Target, Roadblock/LAMTOR2 domain-containing protein from Archaea: MSSRKSTKVALEEILLELEKSDPDIEASALVRRDGLIMAAALPEGIDKTLVAAMTAAVLNIGSRALEELKRGSLKELLVRGENGLICIMRATSDSVLSTIVRSEANIGLVLVEMRKAVQKISQILT

Starting antibody Fv, numbered sequentially along each chain: VH: QVQLQESGPGLVKPSQTLSLTCTVSGGSITDEDYYWSWIRQPPGKGLEWIGVITYGGSTLYSPSLKSRVSISWDTSKNQFSLKLSSVTPADTAVYYCARMGKINDSYVYDYWGQGTMVTVSS VL: QSALTQPPSVSGTPGQSVTISCAGANNRLRNPNYVSWYQQLPGTAPKLMIYKLSKRPSGIPDRFSGSKSGNTASLTISGLQAEDEADYYCASRAGSYTYVFGTGTKLTVL

All structures and binding effects here come from computation rather than experiment.

## Candidate 1: VL 95

VL p.Gly95Trp replaces a CDR-L3 glycine that only grazes target Pro43. The result is a predicted loss, so the starting design remains the baseline. The model cannot place the variant reliably. The loop may lack room for an indole ring or need glycine's flexibility.

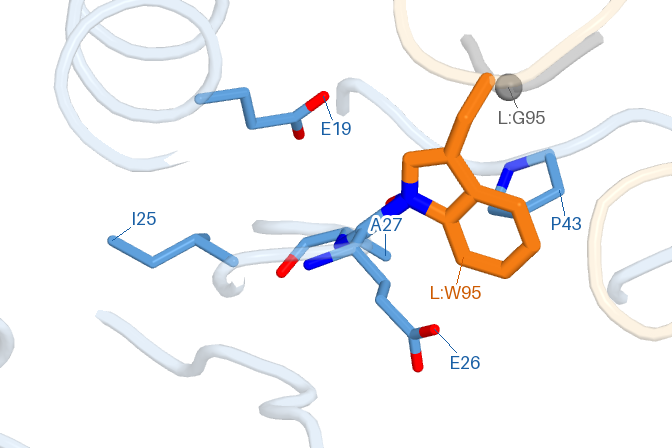
VL p.Gly95Trp near target Glu19, Glu26 and Pro43, with the old side chain gray, the new one orange and the target blue. Here and below, any dashes link polar atoms that lie close in one sampled model; some don't hold up in repeat predictions, and the text doesn't count them.

## Candidate 2: CDR-H3 and CDR-L1

This candidate combines VH p.Asp105Glu with VL p.Leu29Thr/p.Pro32Ile/p.Tyr34Phe. VH Asp105 brushes target Glu44, VL Leu29 rests against target Glu26, VL Pro32 has no lasting contact, and VL Tyr34 lies over target Glu44 and Gly45.

The set is predicted to stabilize the complex and becomes the baseline. VH Glu105 and VL Phe34 keep their predecessors' contacts, VL Thr29 and Ile32 make no persistent ones, and VH Ser58 gains a hydrogen bond to target Glu13. That bond may help, but no single replacement can be credited.

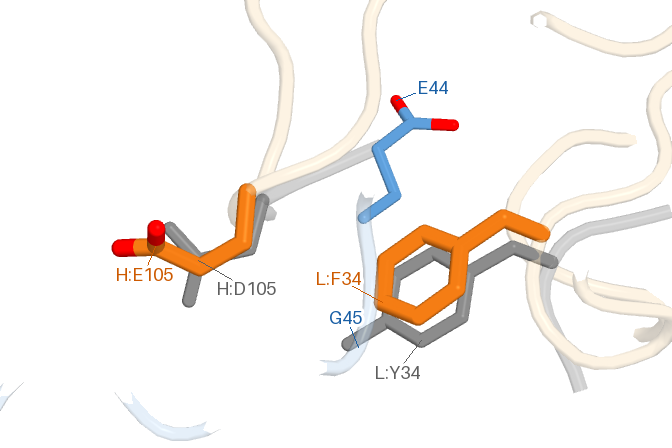
VL p.Tyr34Phe and VH p.Asp105Glu beside target Glu44 and Gly45.

## Candidate 3: VL 55

VL p.Lys55Thr removes a charge from a CDR-L2 position with no regular target contact. Predicted binding is essentially unchanged, and the baseline stays. Threonine does not engage the target either. A like-charge encounter between VH Lys102 and target Lys48 disappears, without evident benefit.

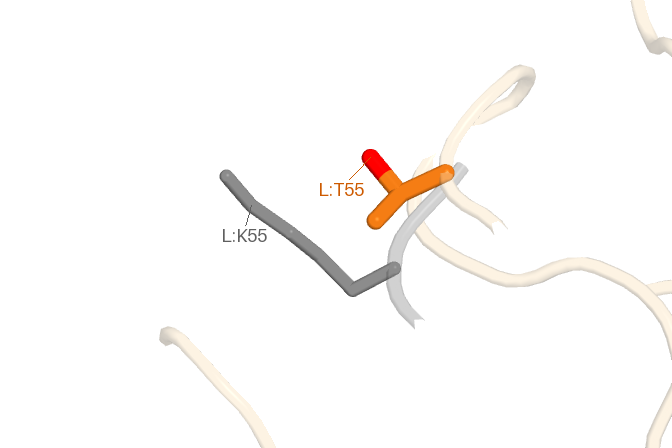
VL p.Lys55Thr, with no target residue near enough to draw.

## Candidate 4: VH 59

VH p.Thr59Ile alters a CDR-H2 residue with a backbone hydrogen bond to target Lys20. By the model, this variant is much less likely to bind, and it is dropped. Its pose is uncertain. Isoleucine keeps threonine's branching but trades the hydroxyl for extra hydrocarbon, so a small polar side chain probably matters beside the lysine or for the loop's shape.

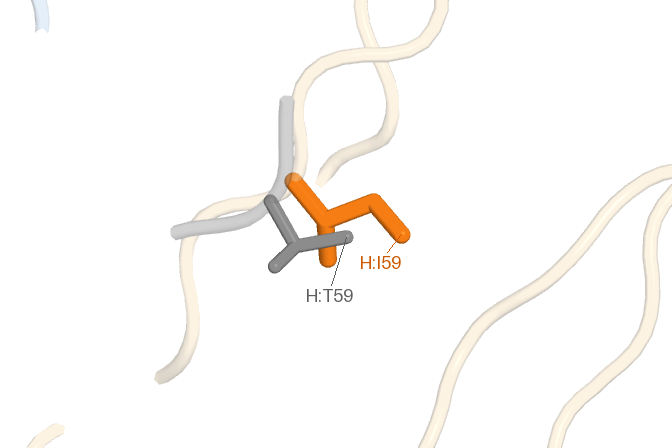
VH p.Thr59Ile, shown without target residues because none is close enough.

## Candidate 5: VH 54 and VL 97

VH p.Thr54Lys comes with VL p.Tyr97Leu. The threonine hydrogen-bonds to target Glu13, and the tyrosine leans on target Leu16. The pair is predicted to destabilize the complex and is not kept. No dependable pose emerges. Lysine could complement the glutamate but may be too long here, and leucine may cover target Leu16 less well than a ring does. Either could be responsible.

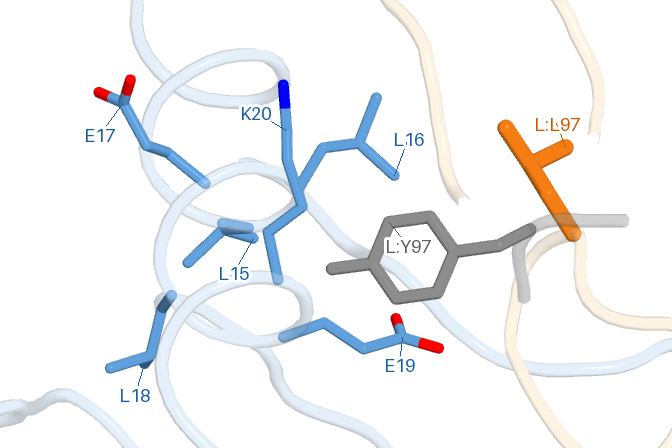
VL p.Tyr97Leu near target Leu16, Glu19 and Lys20.

## Candidate 6: VH 55 and VL 96

VH p.Tyr55Phe and VL p.Ser96Ile each remove a hydroxyl. VH Tyr55 sits against target Val9, while VL Ser96 hydrogen-bonds to target Glu19 and the backbone of target Ala41.

The prediction is about even, leaving the baseline in place. VH Phe55 still meets target Val9, and VL Ile96 nestles against target Ala41, Leu42 and Pro43. Nonpolar contact plausibly makes up for the lost hydrogen bonds.

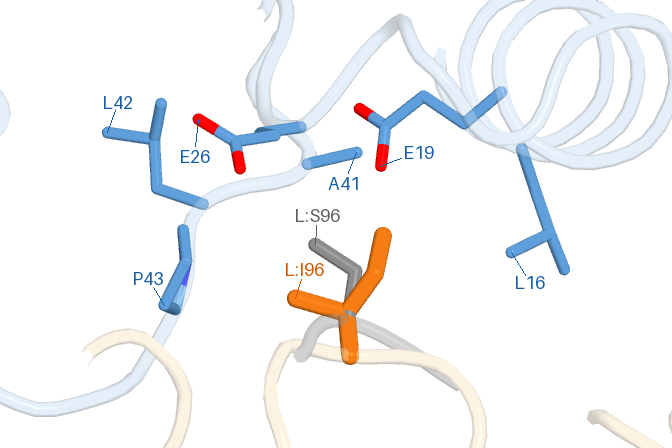
VL p.Ser96Ile among target Glu19, Ala41, Leu42 and Pro43.

## Candidate 7: CDR-H2, CDR-L1 and CDR-L3

Here VH p.Tyr55Glu/p.Gly56Ala joins VL p.Phe34Tyr/p.Ser96Tyr. VH Tyr55 covers target Val9, and VH Gly56 skims target Lys5, Val9 and Glu13. VL Phe34 covers target Glu44 and Gly45, and VL Ser96 bonds to target Glu19 and Ala41.

A large predicted loss rules the set out, and the model finds no convincing arrangement. VH Glu55 would put a negative charge beside an acidic helix, and VL Tyr96 may be too bulky. VL Tyr34 is a weaker suspect, since the starting design accommodates it.

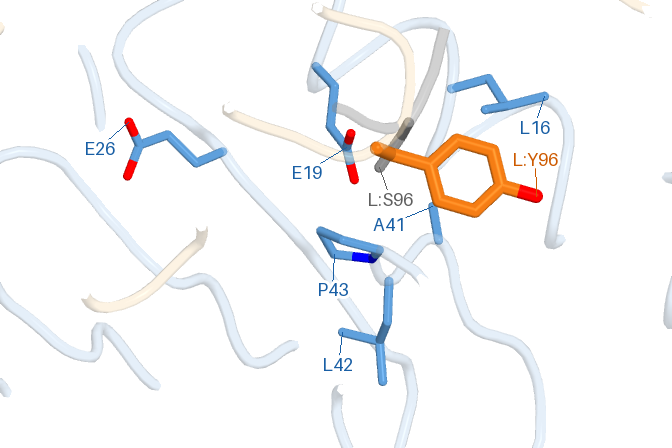
VL p.Ser96Tyr near target Glu19, Glu26 and Ala41.

## Candidate 8: VL 34 and 96

VL p.Phe34Thr/p.Ser96Asn changes the ring over target Glu44 and Gly45 and the serine bonded to target Glu19 and Ala41. This is predicted to destabilize the complex greatly, so the baseline holds. With no trustworthy pose, the cause is conjecture: threonine offers little flat surface, and asparagine may not reproduce serine's bonding geometry.

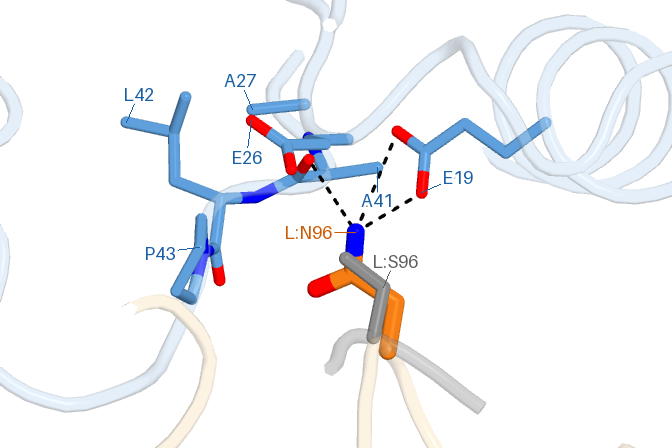
VL p.Ser96Asn near target Glu19, Ala41 and Leu42.

## Candidate 9: all three VH loops and VL 28

The replacements are VH p.Tyr35Trp/p.Thr54Val/p.Tyr107Phe and VL p.Arg28Lys. VH Tyr35 has no stable contact, VH Thr54 bonds to target Glu13, and VH Tyr107 lies against target Glu44 and forms a backbone hydrogen bond with it. VL Arg28 makes a salt bridge with target Glu26 while touching the like-charged target Arg102.

The model sees little difference, and the baseline is retained. VH Trp35 stays out of contact, VH Val54 meets target Leu16 instead, and VH Phe107 preserves both interactions. VL Lys28 keeps the salt bridge but leaves target Arg102, and VL Tyr97 gains contact with target Ala41. These similar side chains seem to preserve the main interactions, though opposing effects could cancel.

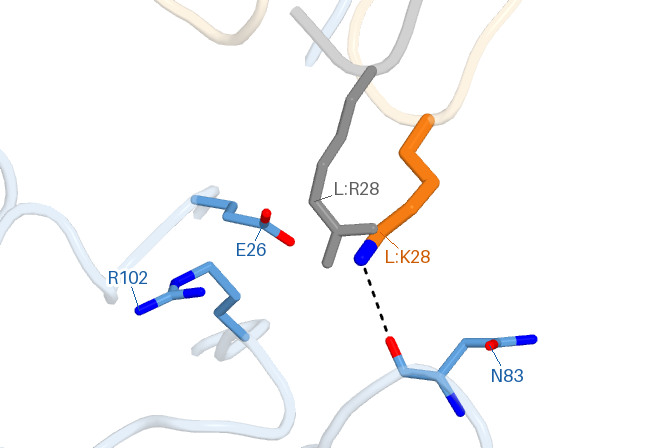
VL p.Arg28Lys near target Glu26, Asn83 and Arg102.

## Candidate 10: CDR-H1, CDR-H2 and CDR-L3

VH p.Thr30Tyr/p.Gly56Lys is paired with VL p.Ser96Pro/p.Tyr97Glu. VH Thr30 has no consistent contact, and VH Gly56 lightly meets target Lys5, Val9 and Glu13. VL Ser96 bonds to target Glu19 and Ala41, and VL Tyr97 rests on target Leu16.

The combination is far less likely to bind, by the model, and is discarded. Its placement is unresolved. Proline cannot donate hydrogen bonds, glutamate is a poor partner for leucine, and lysine may crowd the glycine's position; any of these could contribute.

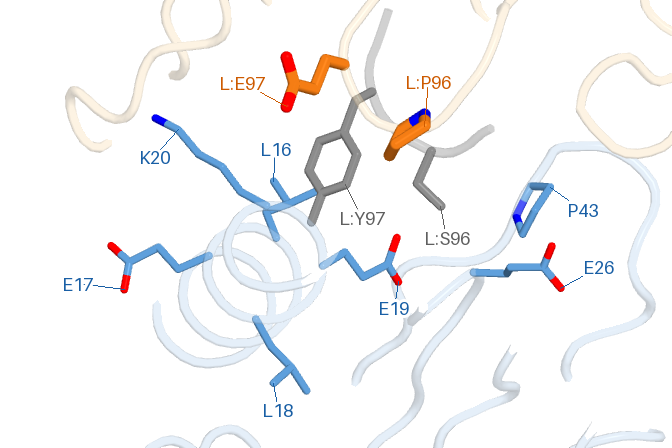
VL p.Ser96Pro/p.Tyr97Glu laid onto the earlier design's pose, near target Leu16, Glu19 and Pro43.

## Candidate 11: VH 58 and VL 34

VH p.Ser58Leu replaces a hydrogen-bond partner of target Glu13, and VL p.Phe34Arg replaces the ring over target Glu44 and Gly45. The predicted loss is large, and neither is adopted. The model settles on no clear pose. Leucine cannot supply serine's side-chain bond, and arginine, despite the nearby glutamate, may fit worse than a ring.

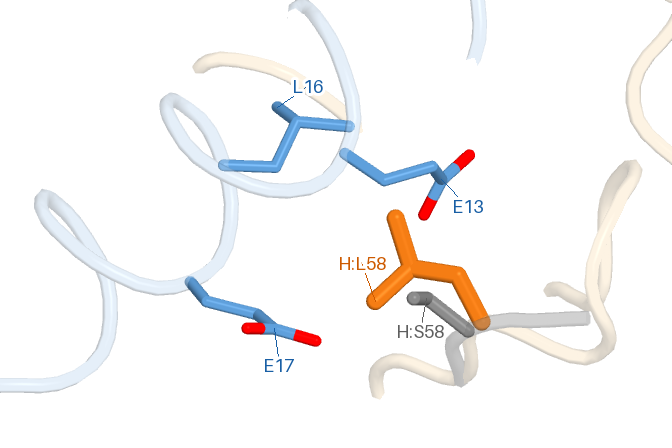
VH p.Ser58Leu overlaid on the earlier design's pose, beside target Glu13, Leu16 and Glu17.

## Candidate 12: VH 54 and 58

VH p.Thr54Ile/p.Ser58Asn changes neighboring residues that both hydrogen-bond to target Glu13. The pair is predicted to destabilize the complex severely and is set aside. New contacts cannot be assigned with confidence. Valine at VH 54 is tolerated in candidate 9, so losing that hydroxyl alone seems an insufficient explanation. Added bulk, or disturbing VH Ser58, is more plausible.

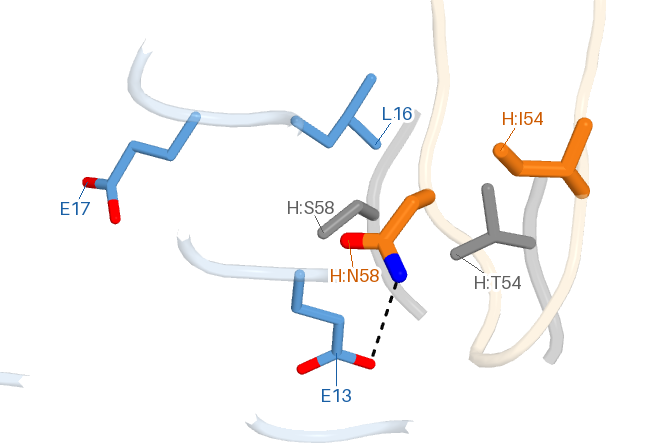
VH p.Thr54Ile/p.Ser58Asn near target Glu13, Leu16 and Glu17.

## Candidate 13: VH 31 and 33

VH p.Asp31Ser/p.Asp33Ser neutralizes CDR-H1 aspartates that have no sustained target contact. This gives a predicted gain and a new baseline. Neither serine engages the target. The like-charge approach of VH Lys102 to target Lys48 vanishes, but it also does so in candidate 3 without benefit. Weaker long-range repulsion from the target's acidic helix is a possible reason.

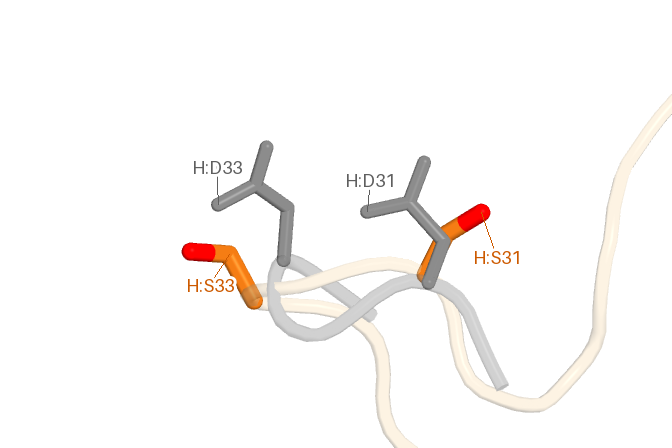
VH p.Asp31Ser/p.Asp33Ser, too far from the target for any of its residues to be drawn.

## Candidate 14: VH 100

VH p.Met100Glu introduces a charge at a CDR-H3 position with no lasting target contact. By the model, the variant is much more likely to bind, and it takes over as the baseline.

The glutamate makes no steady contact either. However, VL Ser96 gains a hydrogen bond to the backbone of target Glu26 and contact with target Leu42, while VL Tyr97 leaves target Leu16. This suggests an indirect resettling of the loops, though the contacts do not fully explain the size of the effect.

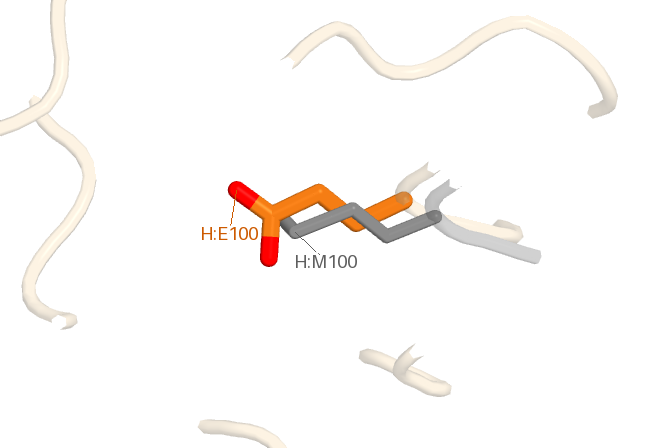
VH p.Met100Glu, with no target residue within drawing distance.

## Candidate 15: VH 106 and VL 93

VH p.Ser106Leu and VL p.Arg93Leu both border target Glu44, which the serine grazes and the arginine presses against. They bring a large predicted loss and are not carried forward. The complex cannot be modelled with confidence. Surrounding a carboxylate with leucines while removing a nearby positive charge is probably unfavorable.

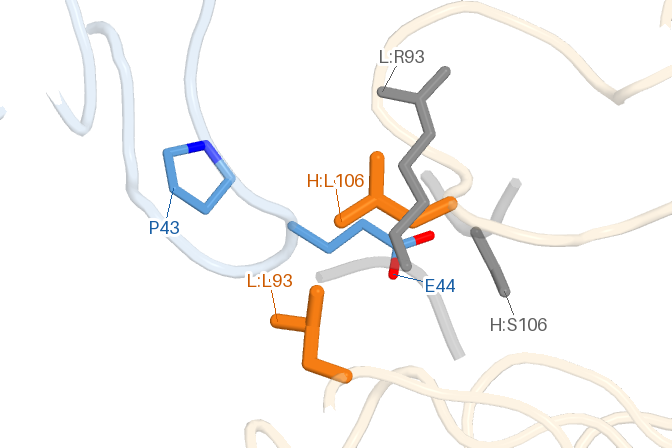
VH p.Ser106Leu and VL p.Arg93Leu placed on the earlier design's pose, near target Pro43 and Glu44.

## What the predictions favor

Candidate 14 is the best overall, with a confidently modelled interface and a large predicted gain over the start. It carries VH p.Asp31Ser/p.Asp33Ser/p.Met100Glu/p.Asp105Glu and VL p.Leu29Thr/p.Pro32Ile/p.Tyr34Phe.

Final sequence: VH: QVQLQESGPGLVKPSQTLSLTCTVSGGSITSESYYWSWIRQPPGKGLEWIGVITYGGSTLYSPSLKSRVSISWDTSKNQFSLKLSSVTPADTAVYYCAREGKINESYVYDYWGQGTMVTVSS VL: QSALTQPPSVSGTPGQSVTISCAGANNRTRNINFVSWYQQLPGTAPKLMIYKLSKRPSGIPDRFSGSKSGNTASLTISGLQAEDEADYYCASRAGSYTYVFGTGTKLTVL

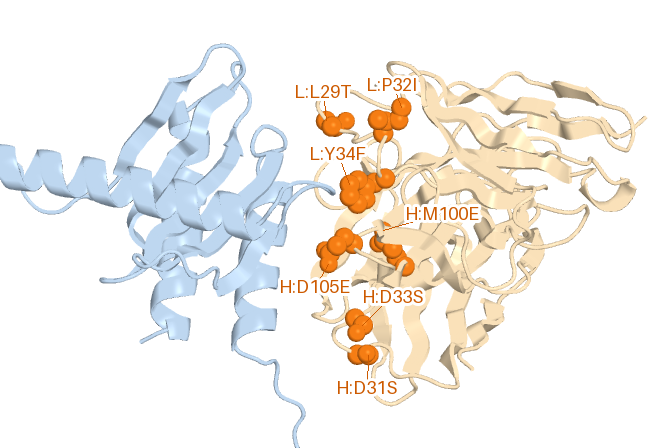
The final complex, with the target pale blue, the binder pale orange and side chains that differ from the start as orange spheres.

Along the target's helix, the predictions favor small, mostly polar CDR-H2 residues: VH Thr54 at target Glu13, VH Ser58 at target Glu13 and Glu17, VH Thr59 at target Lys20, and VH Gly56 near target Lys5. Nonpolar cover comes from VH Leu60 over target Leu16 and a ring at VH 55 over target Val9, which VH Glu32 also touches.

At the target's Glu44 and Gly45 loop, they favor rings at VH 107 and VL 34, whose hydroxyls appear dispensable, with VL Arg93 alongside. Target Glu26 pairs with a positive residue at VL 28. VL Ser96 bonds to target Glu19 and the backbones of Glu26 and Ala41, although isoleucine is tolerated there in an earlier baseline.

The predictions disfavor tryptophan at VL 95 and isoleucine at VH 59. On evidence from combined replacements only, also avoid enlarging the small CDR-H2 residues, giving up the contacting rings, or putting leucines around target Glu44. The predicted gains come mostly from positions with little direct contact, notably glutamate at VH 100, so the model favors preserving the contact chemistry while tuning the residues around it.